# Mutating a minibinder against the flagellar protein FliJ

The binding site on FliJ, a flagellar protein from Opitutae, poses a mixed chemical problem. Its helices present a strip of nonpolar side chains bordered by acidic and basic ones, so a binder must cover a greasy surface while accommodating charges that favor water. All structures and binding effects described here are computed, and none is measured.

Target sequence: MKKFSFNLRALLKLREWEEQLARQDFSQTVQNVSTLEDKTRRVEEEKDSICRDWDKSHTRSFSRNERLGLHAAIADASQTSKEVRDVLVTAEKRRDEALSRMKQAARKKKVVANLKQCRLEEYHAEAMRQKTIEIEDIYNARRIERRGI

The starting minibinder has 72 residues: SSDDEEEEELEALREEAERLERRFRRMELSPAKRERGERFLPQARRFAKNRRYRRPLAIVLRVFRLNLDYPA

Structure prediction before any mutation:
Amino acid sequence: MKKFSFNLRALLKLREWEEQLARQDFSQTVQNVSTLEDKTRRVEEEKDSICRDWDKSHTRSFSRNERLGLHAAIADASQTSKEVRDVLVTAEKRRDEALSRMKQAARKKKVVANLKQCRLEEYHAEAMRQKTIEIEDIYNARRIERRGI
Amino acid sequence: SSDDEEEEELEALREEAERLERRFRRMELSPAKRERGERFLPQARRFAKNRRYRRPLAIVLRVFRLNLDYPA
């Protein structure tokens, strides 16, 4: 009993630890994505607000150089928005990779848990066969003793 | 009074520009991000010269702040 469960129990504990670590890693990536989603939303909202305020300001009273300067600023805001979104996309990829690793760790743990259960069932079945043999041997010995006399 | 309010708004924008410049100078930025930030200062100075440019100045400063707040 202890010898049987020692090897599989230790392996199952290792797999449980590995799954726990993978779940922790995934949780961190989810939080990072959530933070970056909020950051991206705020940046995009401010960029859109800047663009709307520029459209409302009616540039007819501005010189060509003034309009070019403002167009450059708005392009920079758009570039900043794109940069933040690119960081978010990268974080989303990392989250998806961590999810895949977590699922793999869970499957590896399940394989060991199923093997442990299968071996436990085999052990119990063999124990029951031995008990039946012992009962039959006792019965046969008592039967032989009664015939002798 | 209208002129006074416009001048007060312009001076507030000038103070904002100075705060953003000081913040920009203290930050550790990539060479690319620093180059982008440096483009805003001449624009802000040009627009700060006259009350008629209050709106362009405000827009440039909002973009500059956006650049500093999200340095990624």

Each candidate is made from, and compared with, the current lead, which at first is the starting design.

## Phe40 to Tyr

Phe40, on binder helix 2, rests against target Ala73 and Asp76. With Tyr here, the candidate is predicted to bind tighter than the starting design. The ring keeps both contacts and adds a hydrogen bond to Asp76, which probably explains the gain. Tyr40 is carried forward in the new lead.

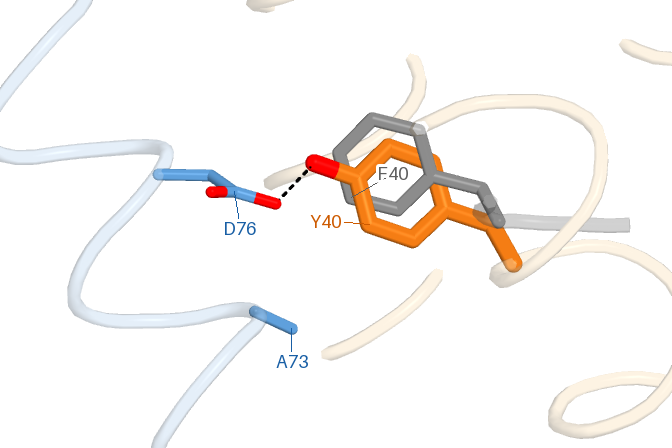
Phe40 to Tyr beside target Ala73 and Asp76, with the old side chain gray, the new one orange and target residues blue. Here and below, any dashes link polar atoms that lie close in one sampled model; the discussion ignores those that don't recur across predictions.

## Phe47 to Tyr

Further along helix 2, binder Phe47 touches target Glu66 and Leu70. As for Tyr at this position, the modelled binder holds the target about as well as the current lead, which is retained. Tyr47 hydrogen-bonds to the Glu66 backbone but leaves Leu70, so the polar gain may offset a nonpolar loss.

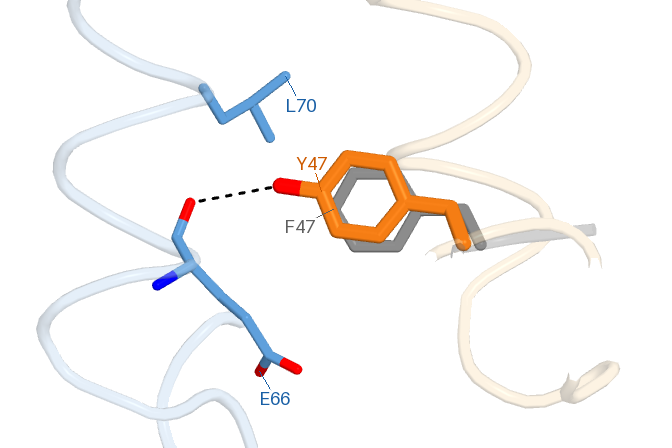
Phe47 to Tyr, with target Glu66 and Leu70.

## Val63 to Phe

Val63, on binder helix 3, sits among target Ile50, Ala73 and Ala77. With Val63 to Phe, predicted affinity falls sharply. The ring also reaches target Ile74, but binder Arg36 loses its salt bridge to target Asp76, and binder Gln43 its hydrogen bond to target Gly69. The extra bulk probably pushes the surfaces out of register.

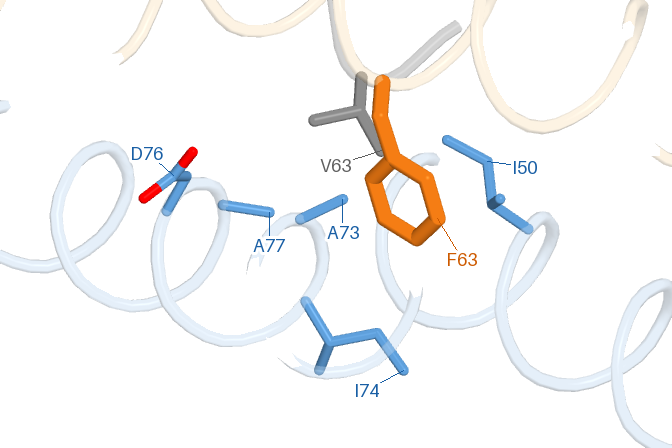
Val63 to Phe amid target Ile50, Ala73, Ile74 and Ala77.

## Arg36 to Tyr and Arg62 to Val

Binder Arg36 forms a salt bridge with target Asp76, while binder Arg62 pairs with target Glu46 and Asp53, hydrogen-bonds to Ser49 and touches Ile50. Against the current lead, the double mutant is predicted to bind far more weakly. It cannot be placed reliably on the target, so its contacts are unknown. Loss of charge pairing is a plausible cause, though neither mutation is tested alone.

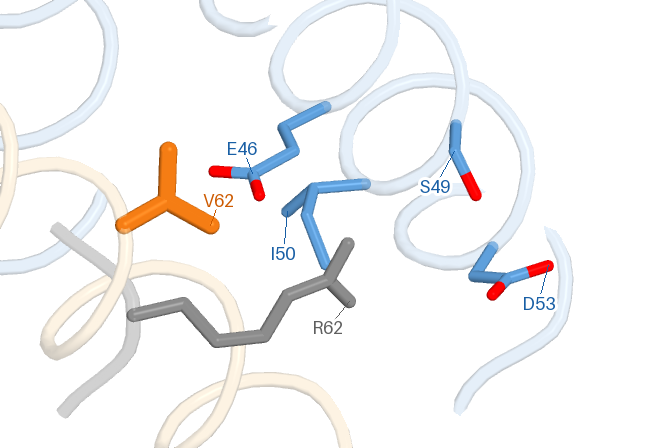
Arg62 to Val, with target Glu46, Ser49, Ile50 and Asp53.

## Tyr40 to His and Ala72 to Glu

Binder Tyr40 touches target Ala73 and hydrogen-bonds to Asp76, while the binder's terminal Ala72 only grazes target Glu83. For this pair of mutations, computed binding is much like that of the current lead, and neither is kept. His40 preserves the hydrogen bond, which may let it stand in for Tyr. Glu72 lies near the like charge of Glu83, perhaps tolerated because a chain end can move.

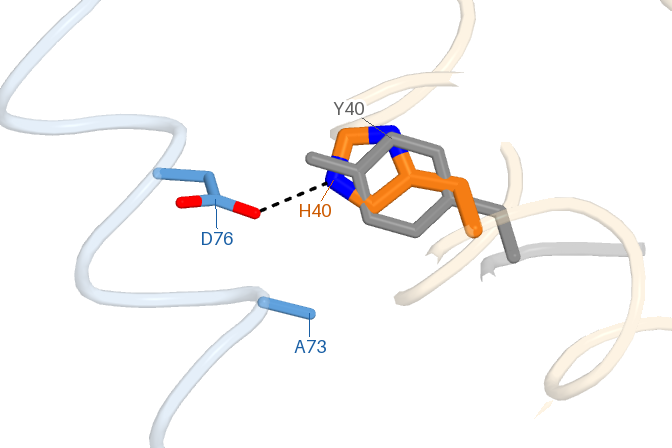
Tyr40 to His beside target Ala73 and Asp76.

## Tyr40 to Val and Phe47 to Leu

These binder rings cover target Ala73 and Asp76 (Tyr40) and target Glu66 and Leu70 (Phe47). With both replaced by aliphatic side chains, expected affinity falls. Val40 reaches only Ala73, and Leu47 shifts to target Phe62. Losing the hydrogen bond to Asp76, the cover over Leu70, or both could account for the drop.

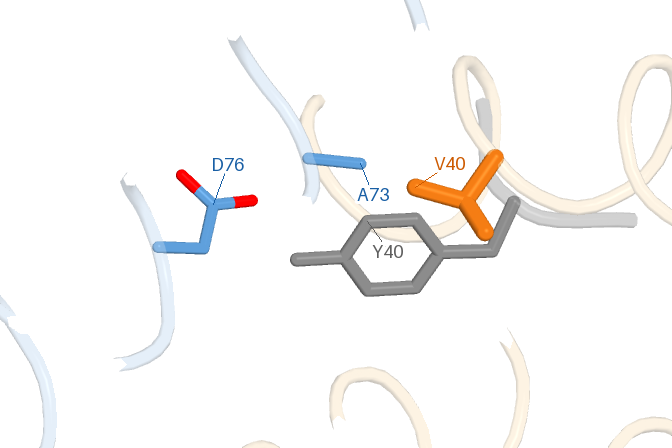
Tyr40 to Val, with target Ala73 and Asp76.

## Arg55 to His and Tyr70 to Trp

Binder Arg55, on helix 3, brushes target Ser57, and Tyr70, in the binder's tail, lies across target Lys39, Val43, Thr80 and Val84. This candidate and the current lead are predicted to bind about equally, so the lead stands. His55 hydrogen-bonds to the backbone of target Asp53, and Trp70 extends to target Arg42. The contacts do not explain why these additions bring no benefit.

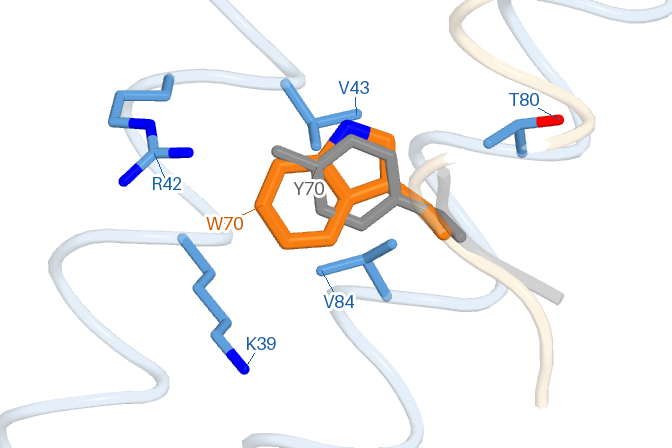
Tyr70 to Trp against target Lys39, Arg42, Val43, Thr80 and Val84.

## Tyr53 to Gly

Binder Tyr53, in the loop between helices 2 and 3, leans on target Phe62. As for Gly here, the binder is modelled to hold the target much as the current lead does, and the mutation is not kept. Gly53 makes no lasting contact with the target, suggesting that the ring contributes little.

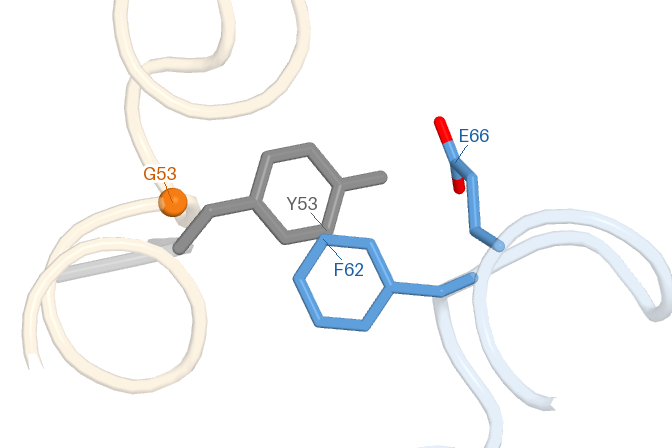
Tyr53 to Gly near target Phe62 and Glu66.

## Tyr53 to Asp and Tyr70 to Ser

Binder Tyr53 meets target Phe62, and binder Tyr70 covers target Lys39, Val43, Thr80 and Val84. With both mutations, predicted affinity rises. Binder Asp53 forms a salt bridge with target Arg60, and binder Arg52 also settles against Arg60 despite their like charges. Ser70 only skims Thr80 and Val84. The new charge pair is a plausible source of the gain, but its effect cannot be separated from that of Ser70. Both mutations join Tyr40 in the current lead.

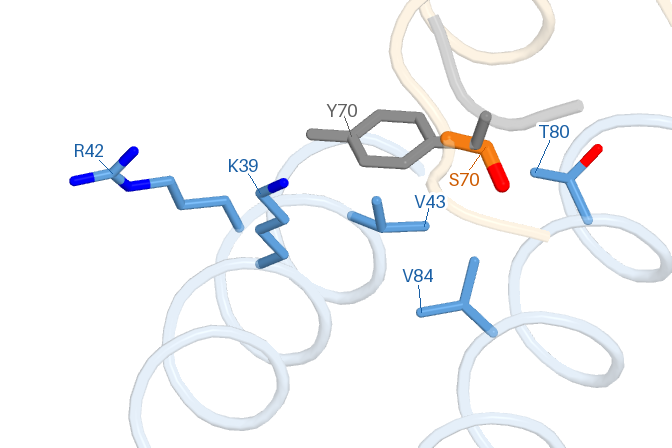
Tyr70 to Ser, with target Lys39, Arg42, Val43, Thr80 and Val84.

## Pro56 to Ala and Ile59 to Tyr

On binder helix 3, Pro56 fits against target Phe62 and Leu70, and Ile59 against target Ile50, Asp53, Trp54 and Ile74. Relative to the current lead, this candidate is computed to bind far more weakly. Ala56 has no stable target partner, Tyr59 touches only target Asp53 and Leu70, and helix 2 also loses contacts. Together the mutations appear to disrupt the nonpolar center of the interface.

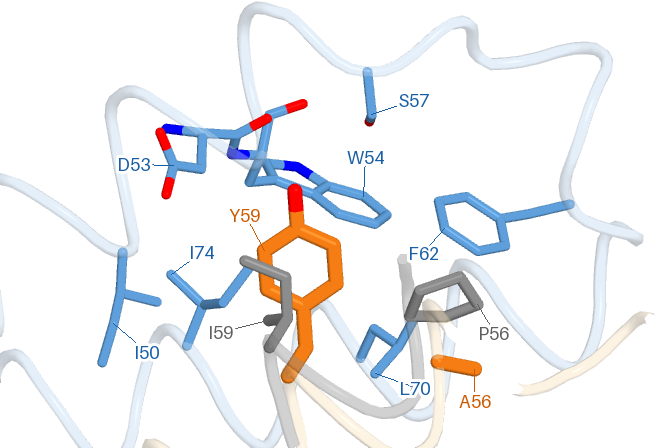
Pro56 to Ala and Ile59 to Tyr among target Ile50, Asp53, Trp54, Phe62, Leu70 and Ile74.

## Val63 to Ala

In the current lead, binder Val63 contacts target Ile50 and Ala73. For Ala at this position, the prediction is a looser hold on the target. The methyl group scarcely reaches either residue, and binder Tyr40 and Gln43 lose their hydrogen bonds to the target. Given the Phe result, this space seems to suit a side chain of intermediate size.

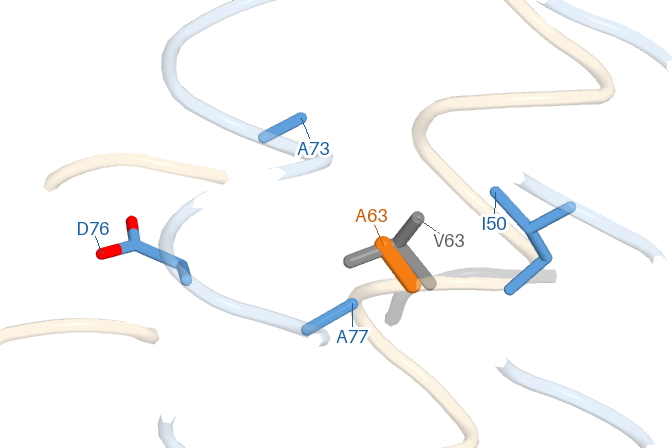
Val63 to Ala, with target Ile50, Ala73, Asp76 and Ala77.

## Phe47 to Tyr alongside Asp53 and Ser70

Binder Phe47 now lies against target Phe62 and Leu70. With Phe47 to Tyr in this background, modelled affinity falls. Tyr47 again hydrogen-bonds to the backbone of target Glu66, but binder Asp53 loses its salt bridge to target Arg60 and sits near the acidic Glu66. The earlier lead has no such bridge to lose, which may explain why the same mutation is neutral there.

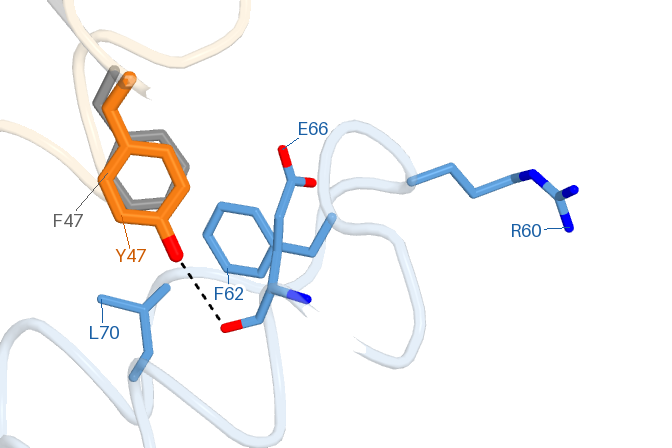
Phe47 to Tyr near target Arg60, Phe62, Glu66 and Leu70.

## Ile59 to Tyr and Val63 to Ala

Binder Ile59 and Val63 both touch target Ile50, with the former also meeting target Asp53, Trp54 and Ile74 and the latter Ala73. Compared with the current lead, the double mutant is predicted to bind much more weakly. Tyr59 hydrogen-bonds to the backbone of target Asp53 and touches Trp54 and Leu70, but neither new residue reaches Ile50 or Ile74. The loss exceeds that of Ala63 alone, suggesting that Tyr59 adds a cost in this setting.

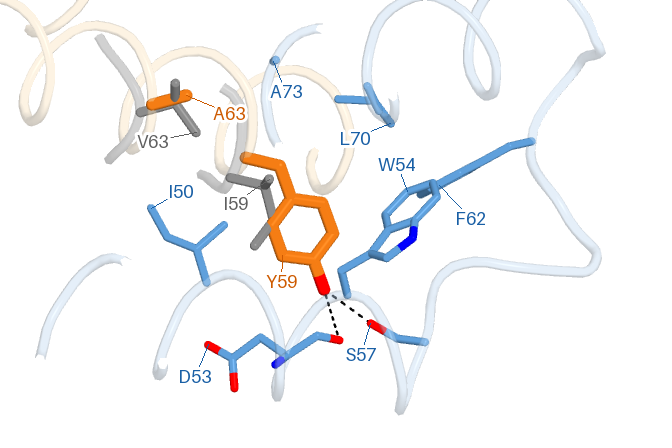
Ile59 to Tyr and Val63 to Ala, with target Ile50, Asp53, Trp54, Leu70 and Ala73.

## Ala72 to Asp

The binder's last residue, Ala72, now rests on target Glu83 and Val84. As for Asp here, expected binding roughly matches that of the current lead, which stays in place. Asp72 leaves both partners and just grazes target Val87, so these terminal contacts probably matter little.

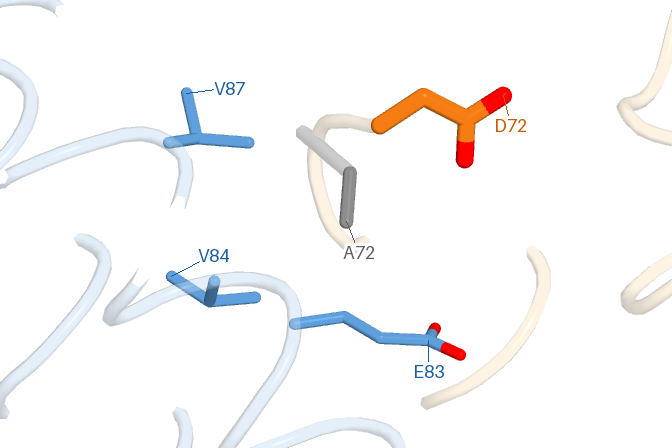
Ala72 to Asp near target Glu83, Val84 and Val87.

## Tyr40 to Leu and Ile59 to Tyr

Binder Tyr40 engages target Ala73 and Asp76, while binder Ile59 nestles among target Ile50, Asp53, Trp54 and Ile74. With these mutations, computed affinity drops. Leu40 retains only Ala73, and its side chain cannot hydrogen-bond to Asp76. Tyr59 again bonds to the backbone of target Asp53 while giving up Ile50 and Ile74. Either change could contribute.

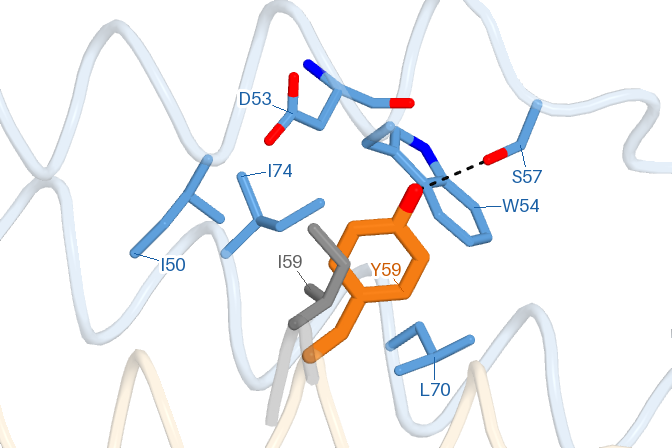
Ile59 to Tyr among target Ile50, Asp53, Trp54, Leu70 and Ile74.

## Asn67 to Met

Asn67, on binder helix 3, makes only glancing contact with target Thr80. The Met candidate and the current lead are predicted to bind about the same, and the mutation is not adopted. Met67 is similarly peripheral, which probably leaves its nonpolar side chain little to cover.

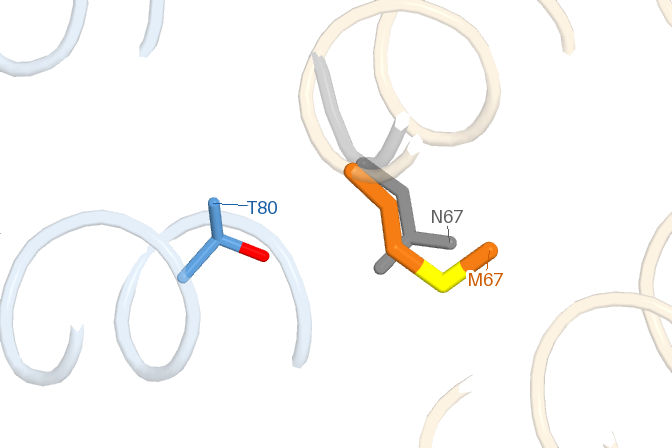
Asn67 to Met beside target Thr80.

## The design with Tyr40, Asp53 and Ser70

The best design overall carries Phe40 to Tyr, Tyr53 to Asp and Tyr70 to Ser. It is predicted to bind more tightly than the starting design, and its interface is modelled with confidence.

Final sequence: SSDDEEEEELEALREEAERLERRFRRMELSPAKRERGERYLPQARRFAKNRRDRRPLAIVLRVFRLNLDSPA

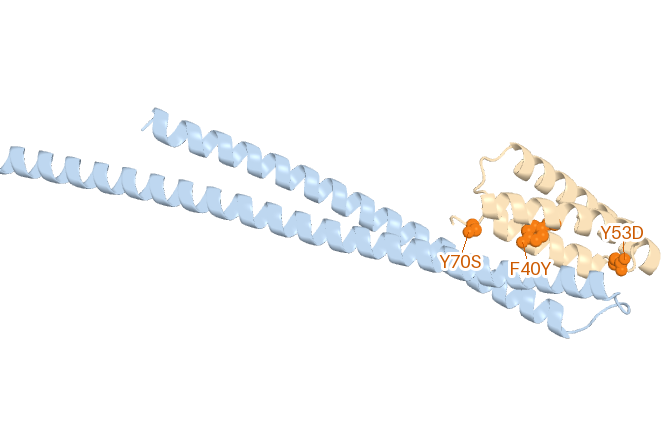
The whole final complex, with the target pale blue, the binder pale orange and the side chains that differ from the start as orange spheres.

## What FliJ wants from a binder

The predictions favor a closely fitted nonpolar center, with binder Phe47 and Pro56 over target Phe62 and Leu70, and the compact, branched Ile59 and Val63 around target Ile50. At binder position 40 they favor a ring that can hydrogen-bond to target Asp76, such as Tyr or possibly His.

Around this center, they favor complementary charges: binder Arg36, Arg39 and Arg62 face the target's acidic residues, and binder Asp53 faces target Arg60, although no single mutation isolates these pairs. Binder positions 67, 70 and 72 appear tolerant, and position 70 does not seem to need a ring.

The predictions argue against making binder position 63 much larger or smaller, replacing Arg36 and Arg62 together, or disturbing the pairing with target Arg60. They also disfavor every tested combination with Tyr at binder position 59 or an aliphatic residue at 40. On this surface, a new hydrogen bond appears most useful when the nonpolar fit and charge pairs around it survive.